Student: The target is a bacterial DUF2283 domain-containing protein: MKLMYDKDEDILTIELSPEAPIDHAEQSGSVIVHLSPKGEPVLLEILDASEFLSSVREVVLRGEKGLAVA

The starting nanobody is: QVQLQESGGGLVQPGGSLRLSCAASGFPLSLFNMNWVRQAPGEGREWVSSIGKRKGKTYYADSVKGRFTIARDNVKNTLYLLMDSLKSDDTAVYYCARSARRNIGDLDDLDSWGQGTQVTVSS

This is the structural model for those sequences.
Amino acid sequence: MKLMYDKDEDILTIELSPEAPIDHAEQSGSVIVHLSPKGEPVLLEILDASEFLSSVREVVLRGEKGLAVA
Amino acid sequence: QVQLQESGGGLVQPGGSLRLSCAASGFPLSLFNMNWVRQAPGEGREWVSSIGKRKGKTYYADSVKGRFTIARDNVKNTLYLLMDSLKSDDTAVYYCARSARRNIGDLDDLDSWGQGTQVTVSS
Repeated sequence: MKLMYDKDEDILTIELSPEAPIDHAEQSGSVIVHLSPKGEPVLLEILDASEFLSSVREVVLRGEKGLAVA
Repeated sequence: QVQLQESGGGLVQPGGSLRLSCAASGFPLSLFNMNWVRQAPGEGREWVSSIGKRKGKTYYADSVKGRFTIARDNVKNTLYLLMDSLKSDDTAVYYCARSARRNIGDLDDLDSWGQGTQVTVSS
């Protein structure tokens, strides 16, 4: 699993299956999932990733209950 | 079925302008990065321009910067390349291509290609 951050687009990319072909994509909220022809997840993109990562860091540093982010 | 169909090529004089279109079907443009690539006669493929899916950041090869403009219309699911100040060196077949990954200028990341449209710049 490989993580990449695109500063220009503010997208965090997660490579789930780097050798699999990408056929189509679906979006749910701030997440895009790129899928193989068989419907298996290949690549995950988190949009507005700077806000997401800030929230994750705070939760990890606290080690407690989640933080709601708008 | 993913399909990309370029149009708008033709013969134009140096200094002229053209607008290329690329109609996409089978996927929404809003979920992918989009690219223009060209191939001059007897040469390899040359990356021309890219546009990002989210913020619409645009990128251009040095050879076309300031003369070409990439744009997308997510409602019409169509990619554009506006070419101004055309030169004879711009003569090529122009392809649109889709990518999910964001390695700007890396043709290996392009997963679907159109058939190409010929642009000829001749005095």

All structures and binding changes here are computed predictions, not measurements.

What happens with the binder edits G52N and R98L?

Tutor: The pair is computed to be unfavorable, so the starting design remains our template. Binder G52, in CDR2, grazes target E9, while R98, in CDR3, hydrogen bonds to the backbone of target D23. A leucine side chain cannot make that bond, but the mutant has no reliable pose to show what changes.

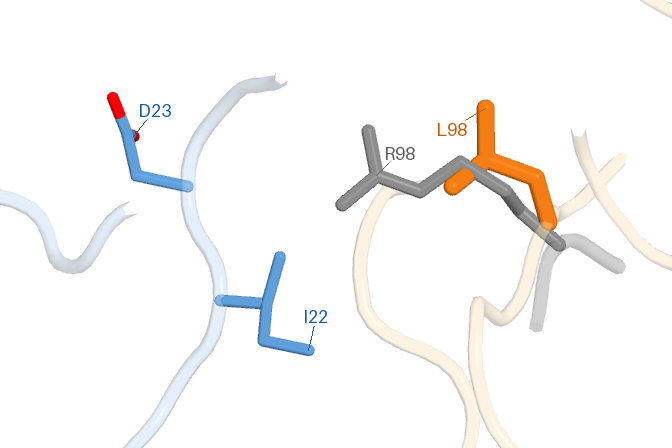
R98L beside target I22 and D23, with the old side chain gray, the new one orange and target residues blue. Dashes in these pictures mark polar contacts in a single prediction; the text goes by what most predictions agree on, which may be fewer bonds.

Student: What about R54Y with A100L?

Tutor: This mutant is also computed to be unfavorable. In the template, R54 lies against target E9, I11 and L47 and forms a salt bridge with D48, while binder A100 rests on target H34. Lost charge or added bulk could matter, though the new contacts are uncertain.

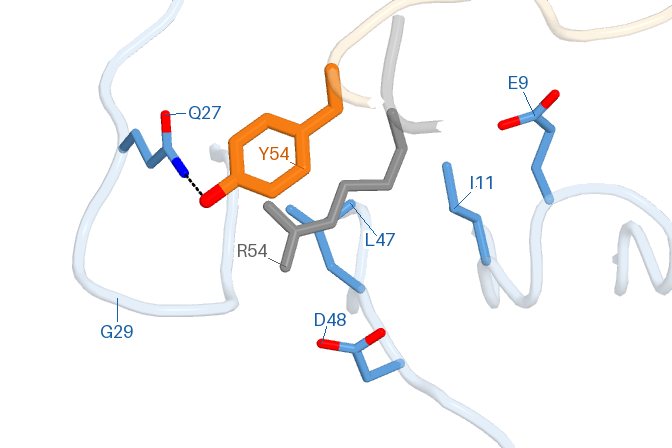
R54Y among target E9, I11, L47 and D48.

Student: And R102T alone?

Tutor: It is computed to be unfavorable. Binder R102 sits against target D6 and E9, forming a salt bridge with D6. Threonine cannot be placed confidently, but a short, neutral side chain presumably serves this acidic patch less well.

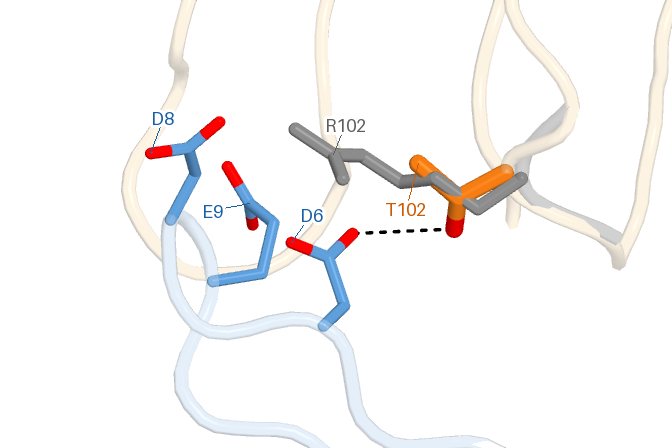
R102T near target D6, D8 and E9.

Student: How do G52H and A100S fare?

Tutor: Together they are computed to be unfavorable. Histidine adds a ring beside target E9, and serine adds a hydroxyl where alanine meets target H34. The binding mode is unresolved, and neither edit can be singled out.

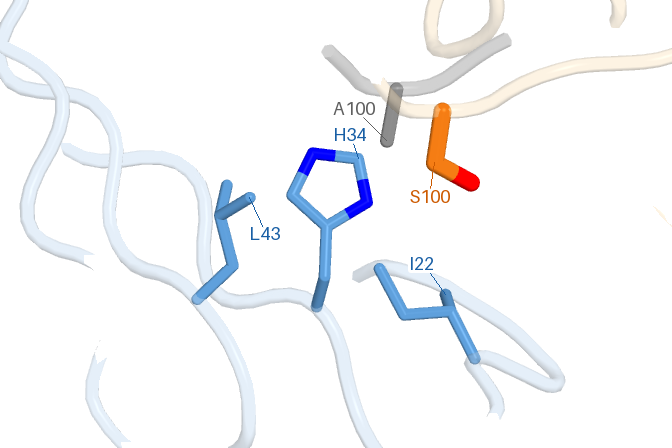
A100S with target I22, H34 and L43.

Student: What does R101T do?

Tutor: That edit is computed to be unfavorable. It removes the CDR3 arginine that forms a salt bridge with target E15. No dependable pose emerges, but threonine may be too small to offer anything in exchange.

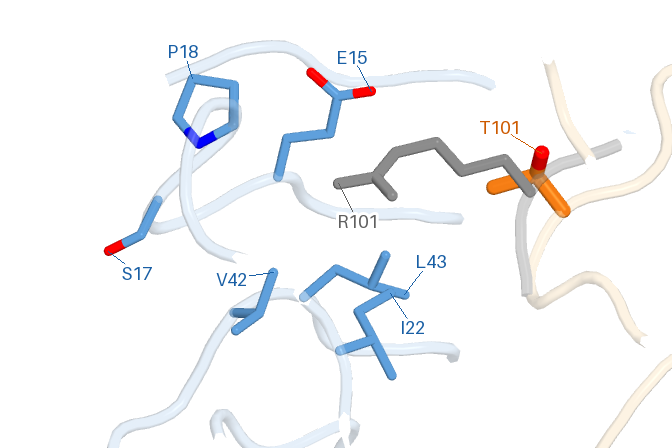
R101T near target E15, I22 and L43.

Student: Suppose we combine Y59W and R98Y?

Tutor: The combination is computed to be unfavorable. Binder Y59 hydrogen bonds to target D8, and binder R98 to the target's D23 backbone. Both bonds are at risk, although where the new rings settle is unknown.

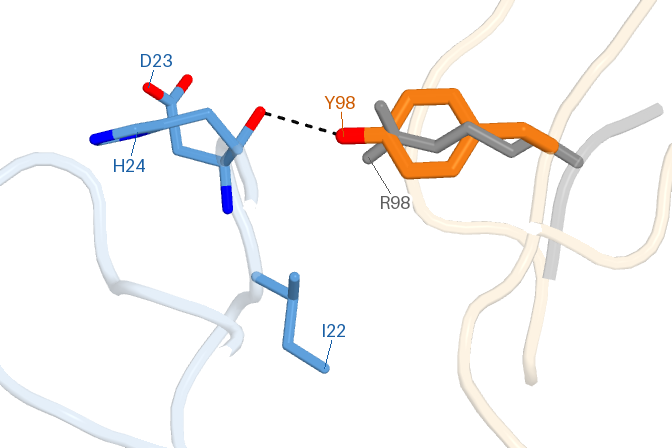
R98Y beside target I22, D23 and H24.

Student: And G52K with R98H?

Tutor: These too are computed to be unfavorable. Lysine brings a long chain near target E9, and histidine has less reach than arginine toward target D23. Without a trustworthy structure, either explanation is tentative.

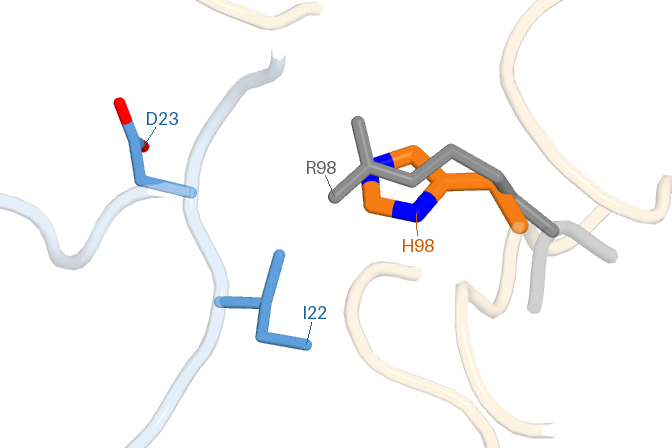
R98H next to target I22 and D23.

Student: What about G52R by itself?

Tutor: On its own, it is computed to be unfavorable. A positive charge near target E9 looks attractive, yet the mutant finds no convincing placement. I infer that glycine's small size or backbone flexibility matters more to CDR2.

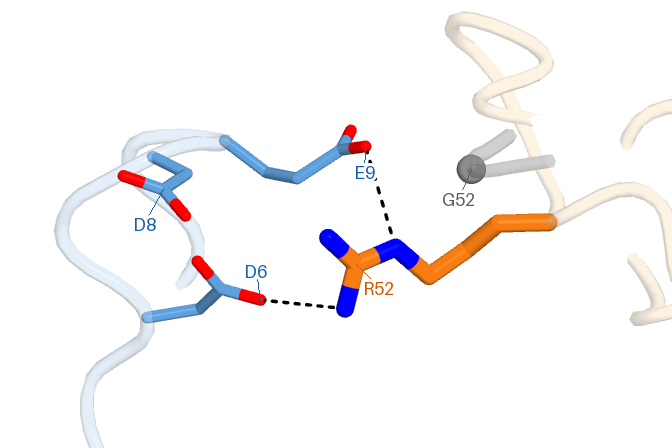
G52R near target D6, D8 and E9.

Student: How does L31R compare?

Tutor: It is computed to be strongly unfavorable. Binder L31, in CDR1, nestles against the target's strand residues A25, E26, Q27 and I32. Arginine's contacts are uncertain, but this surface probably prefers a compact hydrophobic group to a long, charged one.

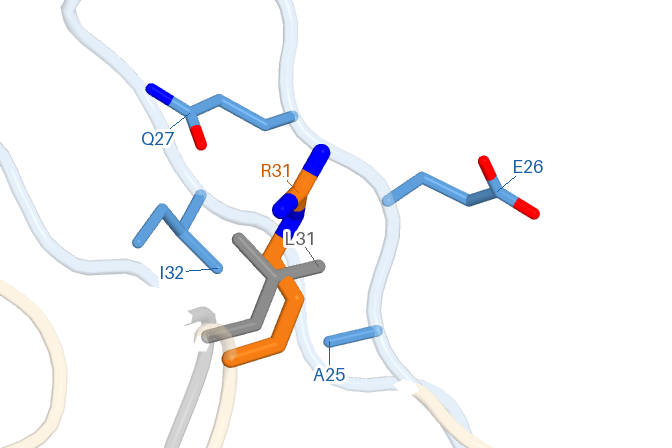
L31R with target A25, E26, Q27 and I32.

Student: And A100K?

Tutor: Lysine there is computed to be unfavorable. The spot where alanine meets target H34 may have little tolerance for bulk or polarity. That fits the leucine and serine mutants too, though they carry other edits and none of the three is reliably positioned.

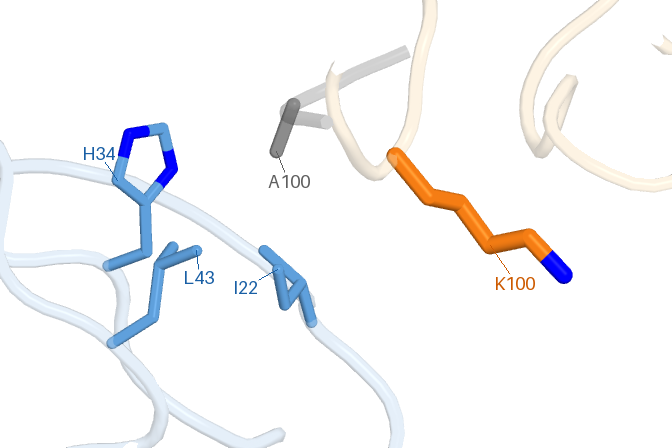
A100K among target I22, H34 and L43.

Student: What comes of F32Q plus K55L?

Tutor: This pair is computed to be strongly unfavorable. Binder F32 leans on target H24, A25 and H34, while binder K55 contacts target E9 through packing and a backbone hydrogen bond. An aromatic ring and a charge disappear together, with no clear pose to separate their effects.

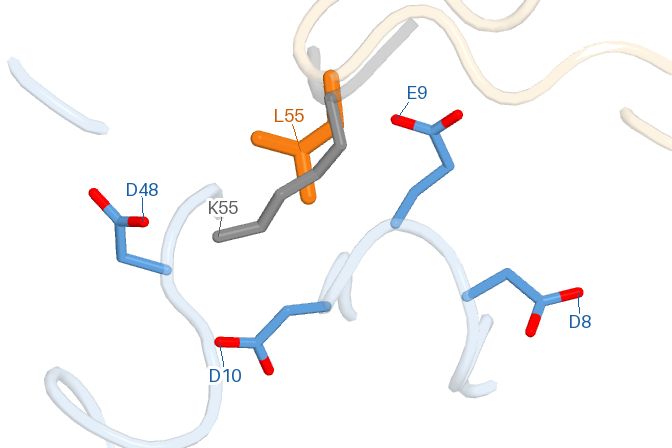
K55L near target D8, E9, D10 and D48.

Student: And K55D with R101L?

Tutor: That mutant is likewise computed to be strongly unfavorable. Aspartate may be repelled by target E9 and its acidic neighbors, and leucine cannot keep the salt bridge to target E15. Both are inferences, since the complex is poorly defined.

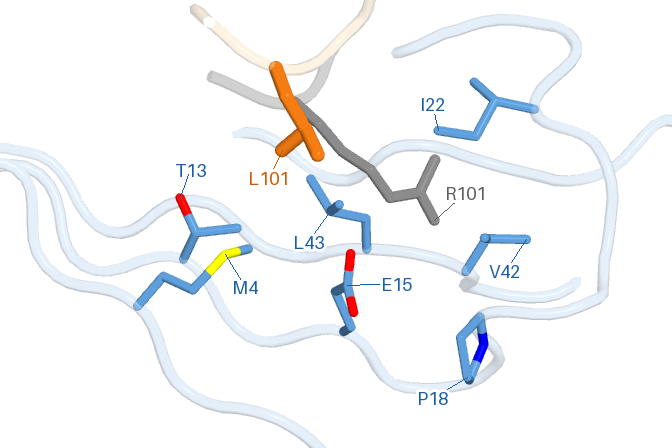
R101L near target E15, I22, V42 and L43.

Student: What does R98Y do without Y59W?

Tutor: Alone, it is still computed to be unfavorable, and the template remains the starting design. Tyrosine's position is uncertain, but every mutant replacing R98 fares worse, suggesting that its bond to the target's D23 backbone is useful.

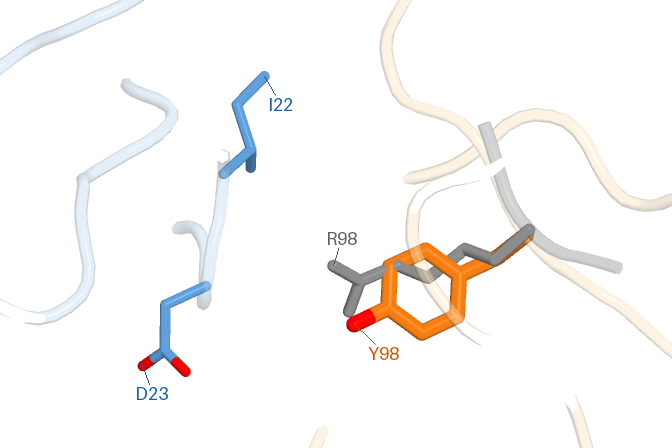
R98Y with target I22 and D23.

Student: How about R54H?

Tutor: This edit is computed to be favorable, and it enters the template. Histidine keeps the backbone hydrogen bond to target E9 and the packing against I11 and L47. It trades the salt bridge with target D48 for a hydrogen bond and close contact. Binder K55 now forms a salt bridge with D48, and binder K53 gains packing against target E45. The compact ring may fit well while letting its neighbor supply the charge.

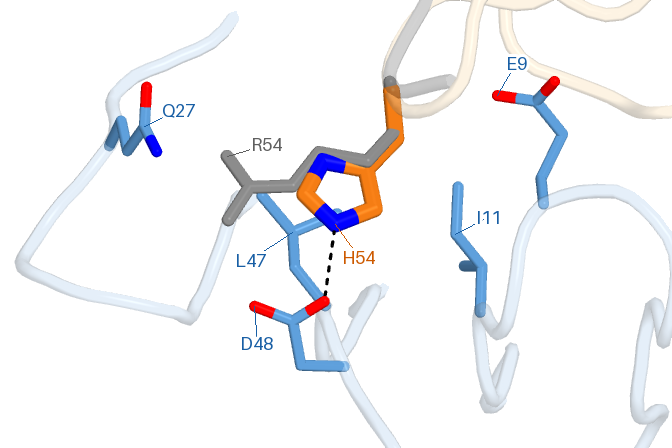
R54H among target E9, I11, L47 and D48.

Student: What about K55H and D111L on that template?

Tutor: The result is computed to be roughly neutral, so neither edit is kept. Binder H55 retains the contacts with target E9 and gains a hydrogen bond to the D8 backbone, but loses the D48 salt bridge. In CDR3, L111 settles against target I22, which aspartate only brushes. Gains and losses may cancel.

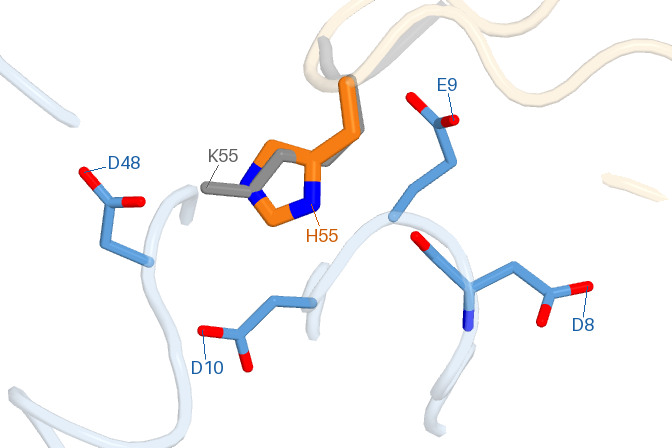
K55H beside target D8, E9, D10 and D48.

Student: And G52K as a single edit?

Tutor: It is computed to be strongly unfavorable. Where glycine hardly meets target E9, lysine presses against it and forms a salt bridge with target D6. Binder K57, R98 and A100 gain contacts too. However, binder K53 loses a backbone hydrogen bond to target E9, while target D48 loses its packing with H54 and its salt bridge with K55. A side chain at 52 probably disturbs the loop, at a cost the added contacts do not repay.

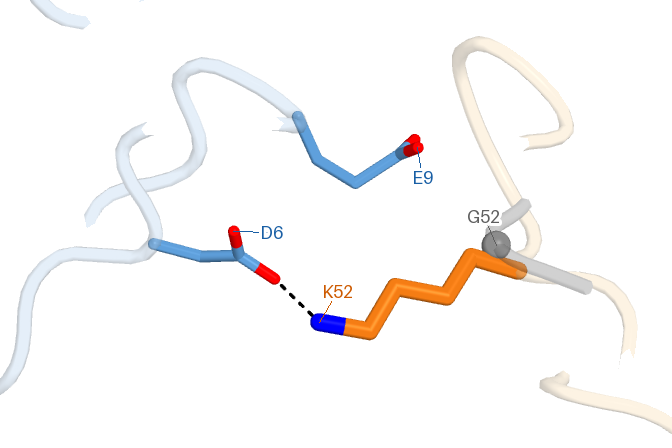
G52K with target D6 and E9.

Student: What happens with K57S and R101Y?

Tutor: Together they are computed to be favorable, and both join the template. Binder S57 keeps the backbone hydrogen bond to target E9. It gives up lysine's packing against target D8, but hydrogen bonds to the D8 backbone and adds hydrogen bonding and packing with E9. Binder Y101 exchanges the salt bridge to target E15 for contact with the hydrophobic I22 and L43, while binder K53 loses its packing against target E45. A closer polar fit and a broad ring could each help, but no mutant isolates either edit.

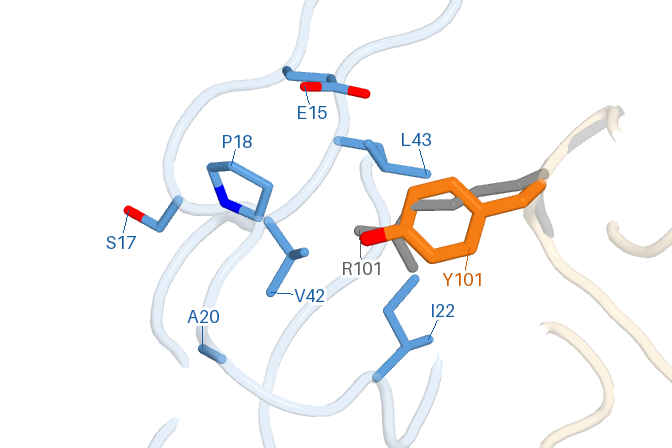
R101Y near target E15, I22 and L43.

Student: Which design is best overall?

Tutor: The one carrying R54H, K57S and R101Y. It is computed to be far more favorable than the start, with moderate confidence in its predicted interface.

Its sequence is: QVQLQESGGGLVQPGGSLRLSCAASGFPLSLFNMNWVRQAPGEGREWVSSIGKHKGSTYYADSVKGRFTIARDNVKNTLYLLMDSLKSDDTAVYYCARSAYRNIGDLDDLDSWGQGTQVTVSS

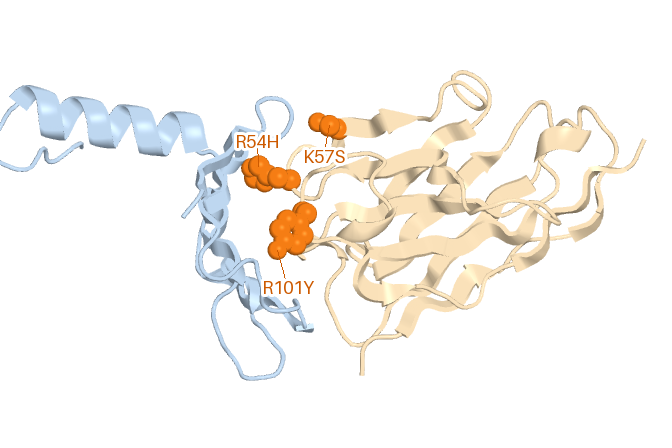
The final complex, with the target pale blue, the binder pale orange and the side chains from R54H, K57S and R101Y as orange spheres.

Student: So what does this target want from a binder?

Tutor: The predictions favor a CDR2 whose backbone, from 53 through 57, hydrogen bonds to target E9, with glycine kept at 52. Binder K53 and K55 supply positive charge for target E45 and D48, and H54 fits against target I11, L47 and D48. Binder S57 and Y59 offer hydrogen bonding around target D8.

In CDR1, they favor hydrophobic L31 and aromatic F32 against the target's strands. In CDR3, they favor arginine at 98 for the target's D23 backbone and at 102 for target D6, with a small alanine at 100 against target H34. Tyrosine at 101, at least alongside S57, suits target I22 and L43.

They argue against enlarging binder positions 52 or 100, putting arginine at 31, or replacing R98 or R102. Paired edits also caution against a polar residue at 32 or an acid at 55. Although the site is acidic, extra positive charge is not enough to improve predicted binding: the side chain apparently has to fit as well.